# Mutating a nanobody against ribosomal protein bL21

The target is the bacterial large ribosomal subunit protein bL21.

Target sequence: MYAVFETGGKQYRAAEGDVIRVEKIDAPEGGSIDFDKVLMVTDGEEVKIGAPYLSGGKVTATVRGQGRHRKIRIVKFRRRKHSRKQMGHRQPYTEVQITGISAG

Starting nanobody, numbered sequentially rather than by an antibody scheme: QLQLVESGGGLVQPGGSLRLSCEASGFTSDNYDTYWYRQAPGKQRELVAFIMSGGRTNYADSVKGRFTISRDNAKNTVYLQMNSLRPEDTAIYYCVTVLFRGHLVELYWGKGTPVTVSS

The predicted pose of the binder on its target:
């Protein structure tokens, strides 16, 4: 059984027990999060797909912590400047563990 | 541009056959699941069949033994072979494709292809 849900402008595949990294959410470690923008839920036999969201669909999760992805190199070009900076960029994320899935 | 291109619908007599195609145009990966839905006027959408990236298939009871879903990874195309068609199979058929990119997914909807089964 898995769901596809949307948070932070991105869509994620989630099964109960999964640990996934989503776009940063301001929430304390150990806190509970409900994701109510659920696009689909499937148990491998039946599939429910929203238009675009399932009414009453919900994915519940526990916050495991906050972090940043591995450093990536970003080269930014400045108009008519003589210097070029290489910047380390680490996208912030929230790590969650999926605790429940409901199609509504 | 990534999109789904559906084809193969039309008008057919009862007992006839149609083959629907769902081409995942512009996809660079075959790591996706495809679901066929249908919706008749005034009714809710009904799952017809699906095929997972690993090849596992499933069918609604109403179509088992009559419909066959298959996949050609070289063409990124999923087919729905519909045999022994009945008037109650009349609907707009939609393909839905879920593309997996690690932890992220992309969900694509086809525009729908109408199928009419009538004398």

All structures and effects on binding described here come from computed predictions, not measurements.

1. Suppose we mutate the binder's tyrosine 35 to valine, valine 98 to leucine and valine 105 to leucine. What happens to binding? It is predicted to decrease. In the starting nanobody, our first template, Tyr35 hydrogen-bonds to target Tyr2 and rests against Met40 and Val47. Binder Val98 also meets target Met40, while binder Val105 nestles among target Val4, Gln11, Tyr12 and Arg13. The mutant cannot be placed reliably on the target, so the cause is unclear. The template stays.

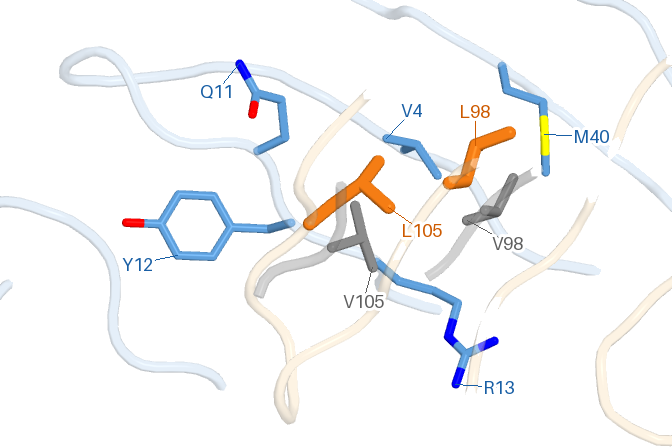
Valine 105 to leucine and valine 98 to leucine, with old side chains gray, new ones orange, and target Val4, Gln11, Tyr12, Arg13 and Met40 blue. Each close-up shows one of several predicted models, with close polar atoms joined by dashes; only those that persist from model to model count as bonds in the text.

2. Does mutating valine 105 to leucine and leucine 107 to phenylalanine weaken or strengthen binding? It weakens predicted binding greatly. In the template, Val105 forms a backbone-to-backbone hydrogen bond with target Gln11, and binder Leu107 lies against target Met40. Larger side chains may crowd this close approach of the two backbones, although there is no dependable model of the mutant complex to check. Neither mutation is kept.

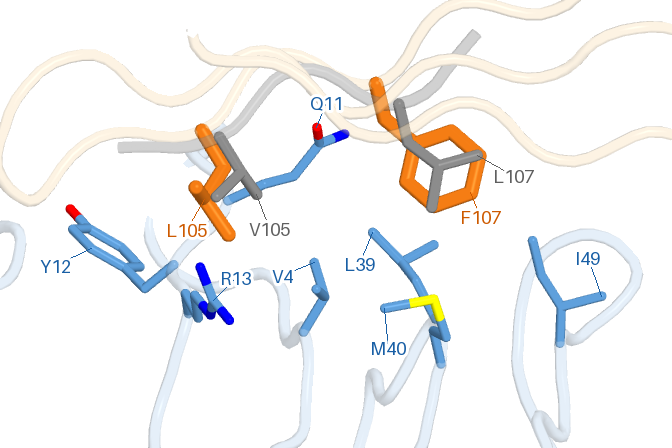
Valine 105 to leucine and leucine 107 to phenylalanine, with target residues including Val4, Gln11, Leu39 and Met40.

3. If you tried phenylalanine 100 to glutamate, histidine 103 to phenylalanine and leucine 107 to histidine, what would you anticipate? A steep decline in predicted binding. The template's Phe100 leans on target Arg13, its Leu107 covers target Met40, and its His103 only grazes the surface. Replacing two hydrophobic contact residues with polar ones plausibly costs packing, but where the mutant would sit is uncertain. The template is unchanged.

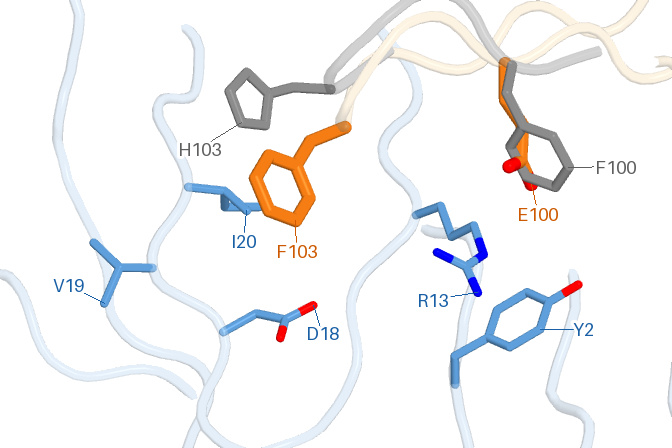
Histidine 103 to phenylalanine and phenylalanine 100 to glutamate, with target Tyr2, Arg13, Asp18, Val19 and Ile20.

4. How do valine 98 to leucine and valine 105 to aspartate look for binding? Very poor: modelled binding deteriorates sharply. Aspartate would put a charge where binder Val105 fits against target Val4 and Tyr12, and shielding a charge from water is usually costly. Binder Leu98 may also fit badly beside target Met40. No trustworthy complex emerges to test either idea, and both mutations are dropped.

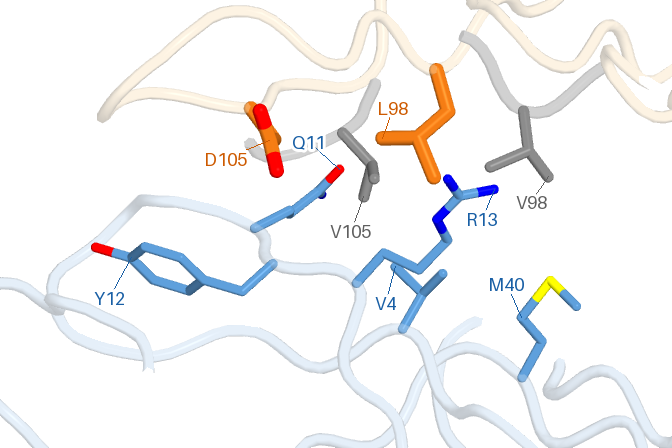
Valine 105 to aspartate and valine 98 to leucine, with target Val4, Gln11, Tyr12, Arg13 and Met40.

5. Which better describes the design with asparagine 58 to lysine and valine 105 to alanine: a stronger binder than the template, or a weaker one? A stronger one, by prediction. Binder Asn58 hydrogen-bonds to target Glu45, whereas lysine forms a salt bridge with that glutamate, lies along it and bonds to its backbone. Binder Ala105 keeps target Val4 and the backbone bond to Gln11 but gives up valine's other packing. Elsewhere, binder Tyr35 reaches target Ile49, and binder Leu107 gains a backbone hydrogen bond to target Gln11. The new charge pair may outweigh the lost packing, though the mutations are not tested separately here. This design becomes the template.

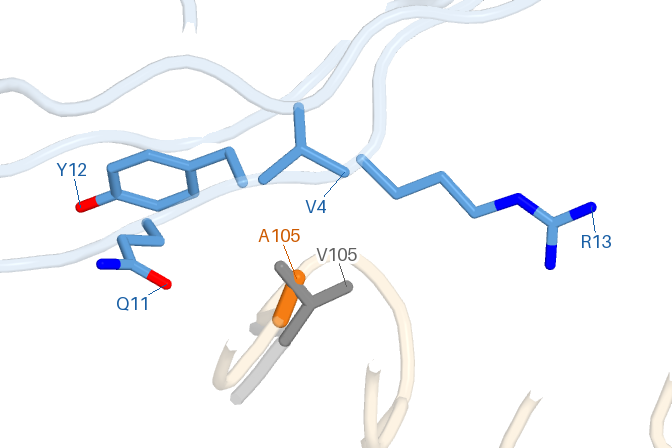
Valine 105 to alanine, with target Val4, Gln11, Tyr12 and Arg13.

6. Suppose we introduce arginine 56 to glutamine, phenylalanine 100 to methionine and leucine 104 to serine. What happens to binding? It is predicted to fall a long way. The template's Arg56 forms a salt bridge with target Glu45, its Phe100 touches target Tyr2 and Arg13, and its Leu104 lies against target Lys10 and Tyr12. A charge, a ring and a hydrophobic side chain disappear together, and with no reliable placement of the mutant, any of them could be responsible. The template stays.

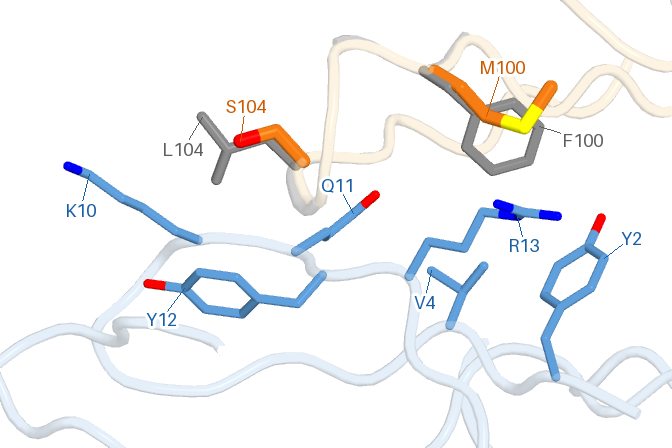
Phenylalanine 100 to methionine and leucine 104 to serine, with target residues including Tyr2, Lys10, Tyr12 and Arg13.

7. Do methionine 52 to arginine, threonine 57 to isoleucine and arginine 101 to aspartate weaken or strengthen binding? They strengthen predicted binding greatly. None of the old residues has a consistent contact with the target, and of the new ones only Arg52 brushes it, at Thr42, Gly44 and Val47. Binder His103 gains a hydrogen bond to the backbone of target Arg13, while binder Leu47 loses touch with target Val47. These modest shifts do not explain so large a gain. All three mutations pass into the new template.

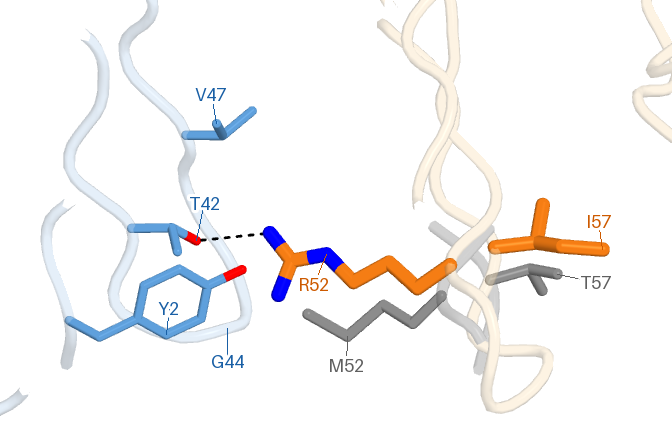
Methionine 52 to arginine and threonine 57 to isoleucine, with target Tyr2, Thr42, Gly44 and Val47.

8. If you tried arginine 52 to serine, histidine 103 to tyrosine and leucine 107 to phenylalanine, what would you expect? A large decline in computed binding. Binder Ser52 loses arginine's light contacts, and binder Phe50 comes away from target Val47. Yet both new rings touch more of the target than their predecessors: Tyr103 adds target Tyr12 and Arg21, and Phe107 adds target Val4, Met40 and Ile49. More contact need not mean a better design, and the contacts leave the size of this loss unexplained. The template is retained.

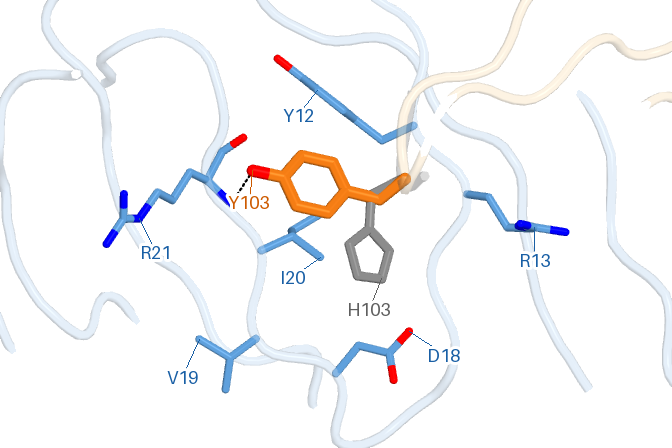
Histidine 103 to tyrosine, with target residues including Tyr12, Arg13, Ile20 and Arg21.

9. How do arginine 52 to lysine, lysine 58 to tyrosine and histidine 103 to tyrosine look for binding? Poor: predicted binding deteriorates. Binder Tyr58 still rests on target Glu45 but lacks lysine's bond to its backbone. Binder Tyr103 keeps the backbone pairing with target Arg13 and spreads onto Tyr12 and Arg21, but loses histidine's additional hydrogen bond to Arg13. The extra packing may not repay these lost polar contacts. None of the mutations is kept.

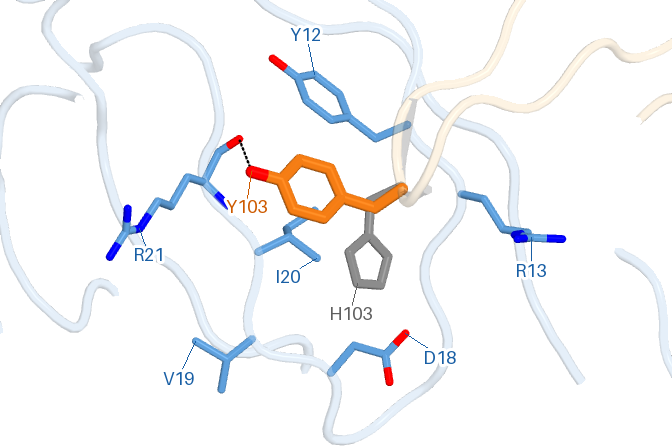
Histidine 103 to tyrosine, beside target Tyr12, Arg13 and Asp18 through Arg21.

10. What is the expected effect of arginine 56 to lysine, leucine 104 to phenylalanine and alanine 105 to leucine? They are expected to diminish binding severely. The template's Arg56 pairs with target Glu45, its Leu104 meets target Lys10 and Tyr12, and its Ala105 sits against target Val4 and Gln11. As in designs 1 and 2, a binder carrying Leu105 has no convincing position on the target. This suggests that leucine is too large for the site, although it always comes with other mutations. The template stays.

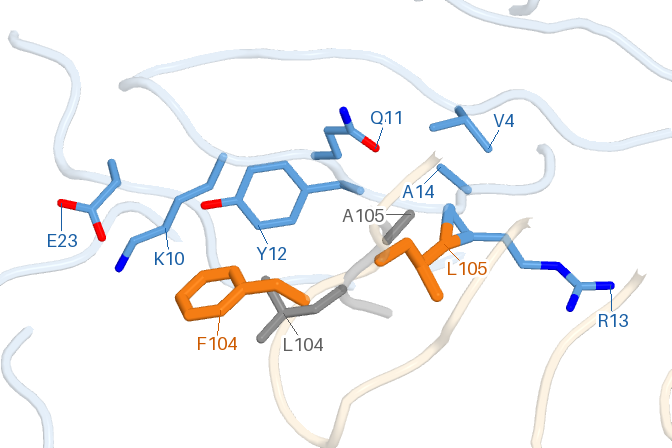
Alanine 105 to leucine and leucine 104 to phenylalanine, with target residues including Val4, Lys10, Gln11 and Tyr12.

11. Is the design with alanine 105 to valine a stronger binder than the template, or a weaker one? It is predicted to be stronger. Valine keeps alanine's contacts with target Val4 and Gln11, including the backbone bond, and adds target Tyr12 and Arg13, although binder Phe100 leaves target Tyr2. A compact, beta-branched side chain suits an extended backbone and probably fills this site better. The result also suggests that design 5 owes its gain to Lys58. Val105 joins the template.

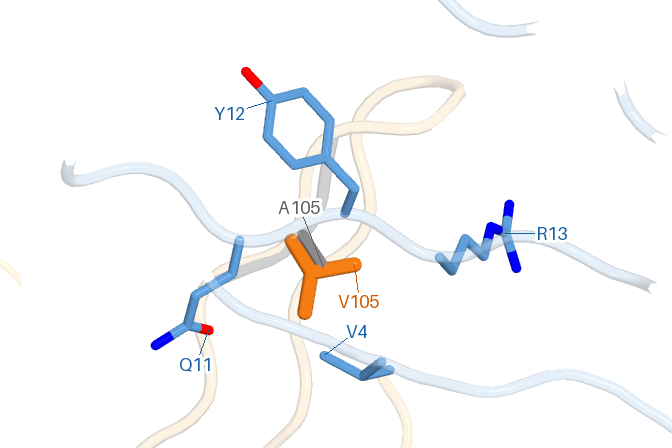
Alanine 105 to valine, with target Val4, Gln11, Tyr12 and Arg13.

12. Suppose we introduce aspartate 33 to isoleucine, glutamate 106 to tyrosine and leucine 107 to asparagine. What happens to binding? It drops sharply in the prediction. Binder Asn107 hydrogen-bonds to target Gln11 but gives up leucine's packing against target Leu39 and Met40. Binder Ile33 picks up that methionine, while binder Tyr106 finds no lasting partner. Despite some new contacts elsewhere, binder Tyr35 loses target Met40 and Val47, and binder Tyr37 loses target Ile49. Poorer coverage of this hydrophobic patch is a likely cause, and the mutations are dropped.

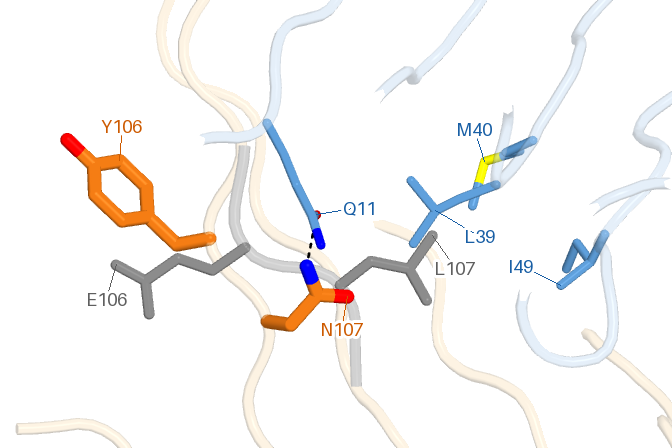
Leucine 107 to asparagine and glutamate 106 to tyrosine, with target Gln11, Leu39, Met40 and Ile49.

13. Do glycine 54 to asparagine, lysine 58 to tyrosine and valine 105 to alanine weaken or strengthen binding? They weaken modelled binding. Binder position 54 has no stable contact either way. Binder Tyr58 forfeits lysine's bond to the backbone of target Glu45 and its salt bridge, which in this template is with target Glu46. Binder Ala105 no longer reaches target Arg13, reversing the favorable mutation of design 11. New contacts with target Tyr2 apparently do not compensate, and the template stays.

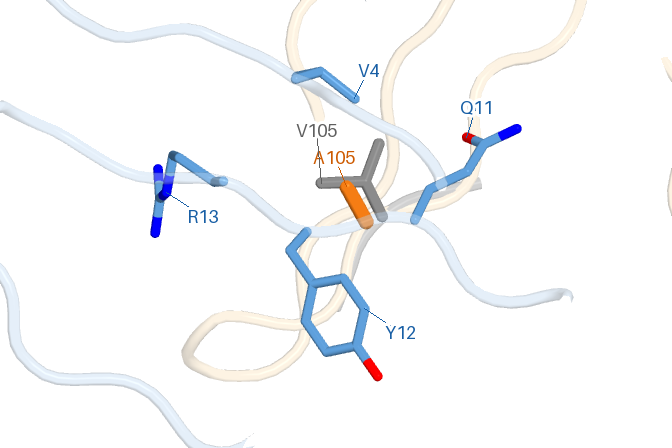
Valine 105 to alanine, beside target Val4 and Gln11 through Arg13.

14. If you tried tyrosine 35 to threonine alone, what would you anticipate? A large decline in predicted binding. The binder's tyrosine spans target Met40, Val47 and Ile49, whereas threonine reaches only Ile49. Binder Arg52 and Lys58 also lose their hydrogen bonds to the target backbone, and the lysine's salt bridge moves from target Glu46 to Glu45. The ring seems both to cover the hydrophobic patch and to help position neighboring contacts. The template keeps Tyr35.

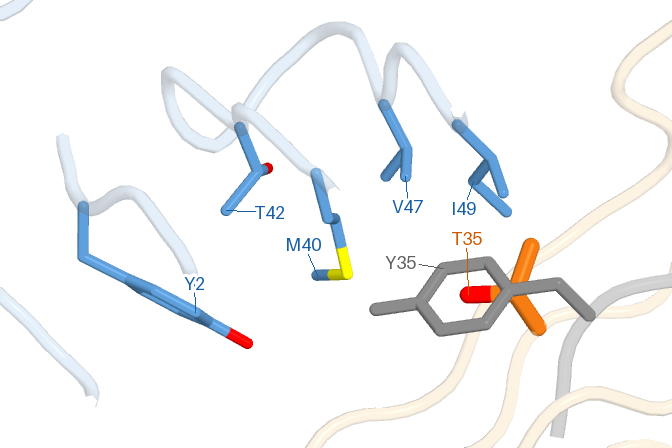
Tyrosine 35 to threonine, with target Tyr2, Met40, Thr42, Val47 and Ile49.

15. How do tyrosine 35 to valine, phenylalanine 100 to tryptophan and glycine 102 to glutamate look for binding? Very poor: computed binding deteriorates greatly. Binder Val35 touches target Val47 and Ile49 but misses Met40. Binder Trp100 still leans on target Arg13, while binder Glu102 loses glycine's backbone bond to that arginine. The links from binder Arg52 to target Gly44 and from binder Lys58 to target Glu46 also go. A short side chain at 35 again looks costly, though the other mutations may contribute. The template is unchanged.

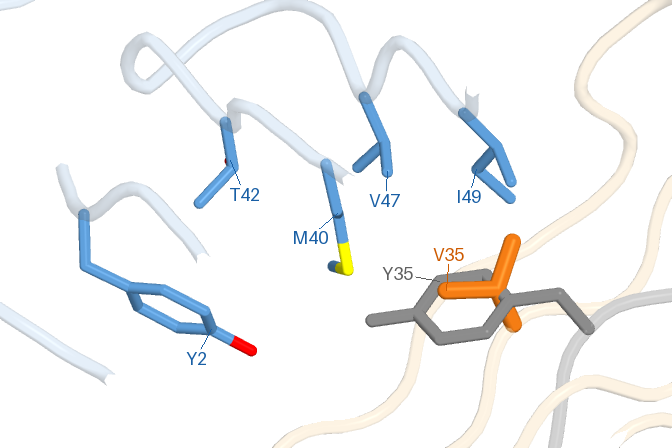
Tyrosine 35 to valine, with target Tyr2, Met40, Thr42, Val47 and Ile49.

16. What is the expected effect of phenylalanine 100 to aspartate? It is expected to diminish binding greatly. The binder's Phe100 lies against target Arg13, and although aspartate could in principle pair with arginine, the mutant yields no reliable complex. This site probably favors a broad nonpolar face over an opposite charge, which also fits the loss with glutamate in design 3. The template keeps Phe100.

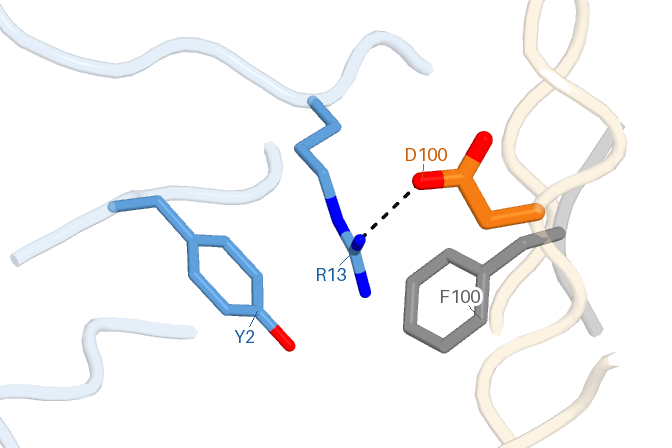
Phenylalanine 100 to aspartate, with target Tyr2 and Arg13.

The best overall is design 11, which has a confidently modelled interface and is predicted to bind far better than the starting nanobody. It carries methionine 52 to arginine, threonine 57 to isoleucine, asparagine 58 to lysine and arginine 101 to aspartate.

Final sequence: QLQLVESGGGLVQPGGSLRLSCEASGFTSDNYDTYWYRQAPGKQRELVAFIRSGGRIKYADSVKGRFTISRDNAKNTVYLQMNSLRPEDTAIYYCVTVLFDGHLVELYWGKGTPVTVSS

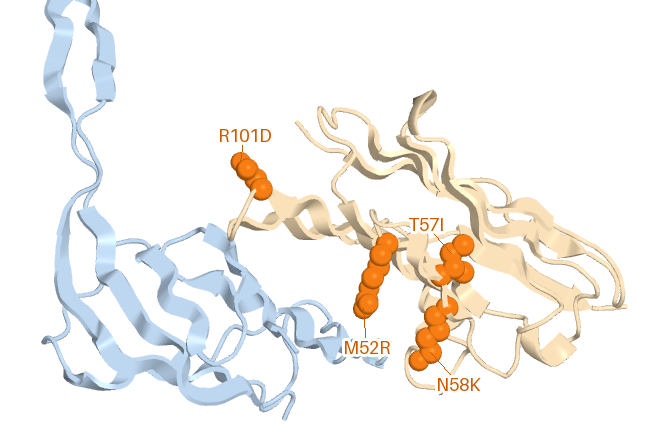
The whole final complex, with the target pale blue, the binder pale orange and the side chains that differ from the start as orange spheres.

What does this target want from a binder? The predictions favor broad hydrophobic cover over target Leu39, Met40, Val47 and Ile49. The binder's Tyr35 ring is central to this, supported by Tyr37, Leu47, Phe50, Val96, Val98, Leu107 and Trp109.

Along the target strand from Lys10 to Arg13, they favor a CDR3 loop that makes backbone hydrogen bonds through binder Gly102, His103, Val105 and Leu107, with Phe100 and Leu104 packing alongside. Near target Gly44, Glu45 and Glu46, they favor long, positively charged side chains such as binder Arg52 and Lys58, although that evidence comes from combined mutations. Binder Ile57 and Asp101 accompany a large predicted gain but have no clear role of their own.

The clearest things to avoid, judging by single mutations, are shrinking binder Tyr35 to threonine, replacing Phe100 with aspartate, and using alanine instead of valine at 105. Designs with leucine or aspartate at 105, tyrosine at 58 or 103, or a polar or aromatic replacement for Leu107 are also predicted to bind less well, always in company with other mutations. Overall, the predictions favor side chains that fit closely and preserve the backbone hydrogen bonds over those that simply touch more of the target.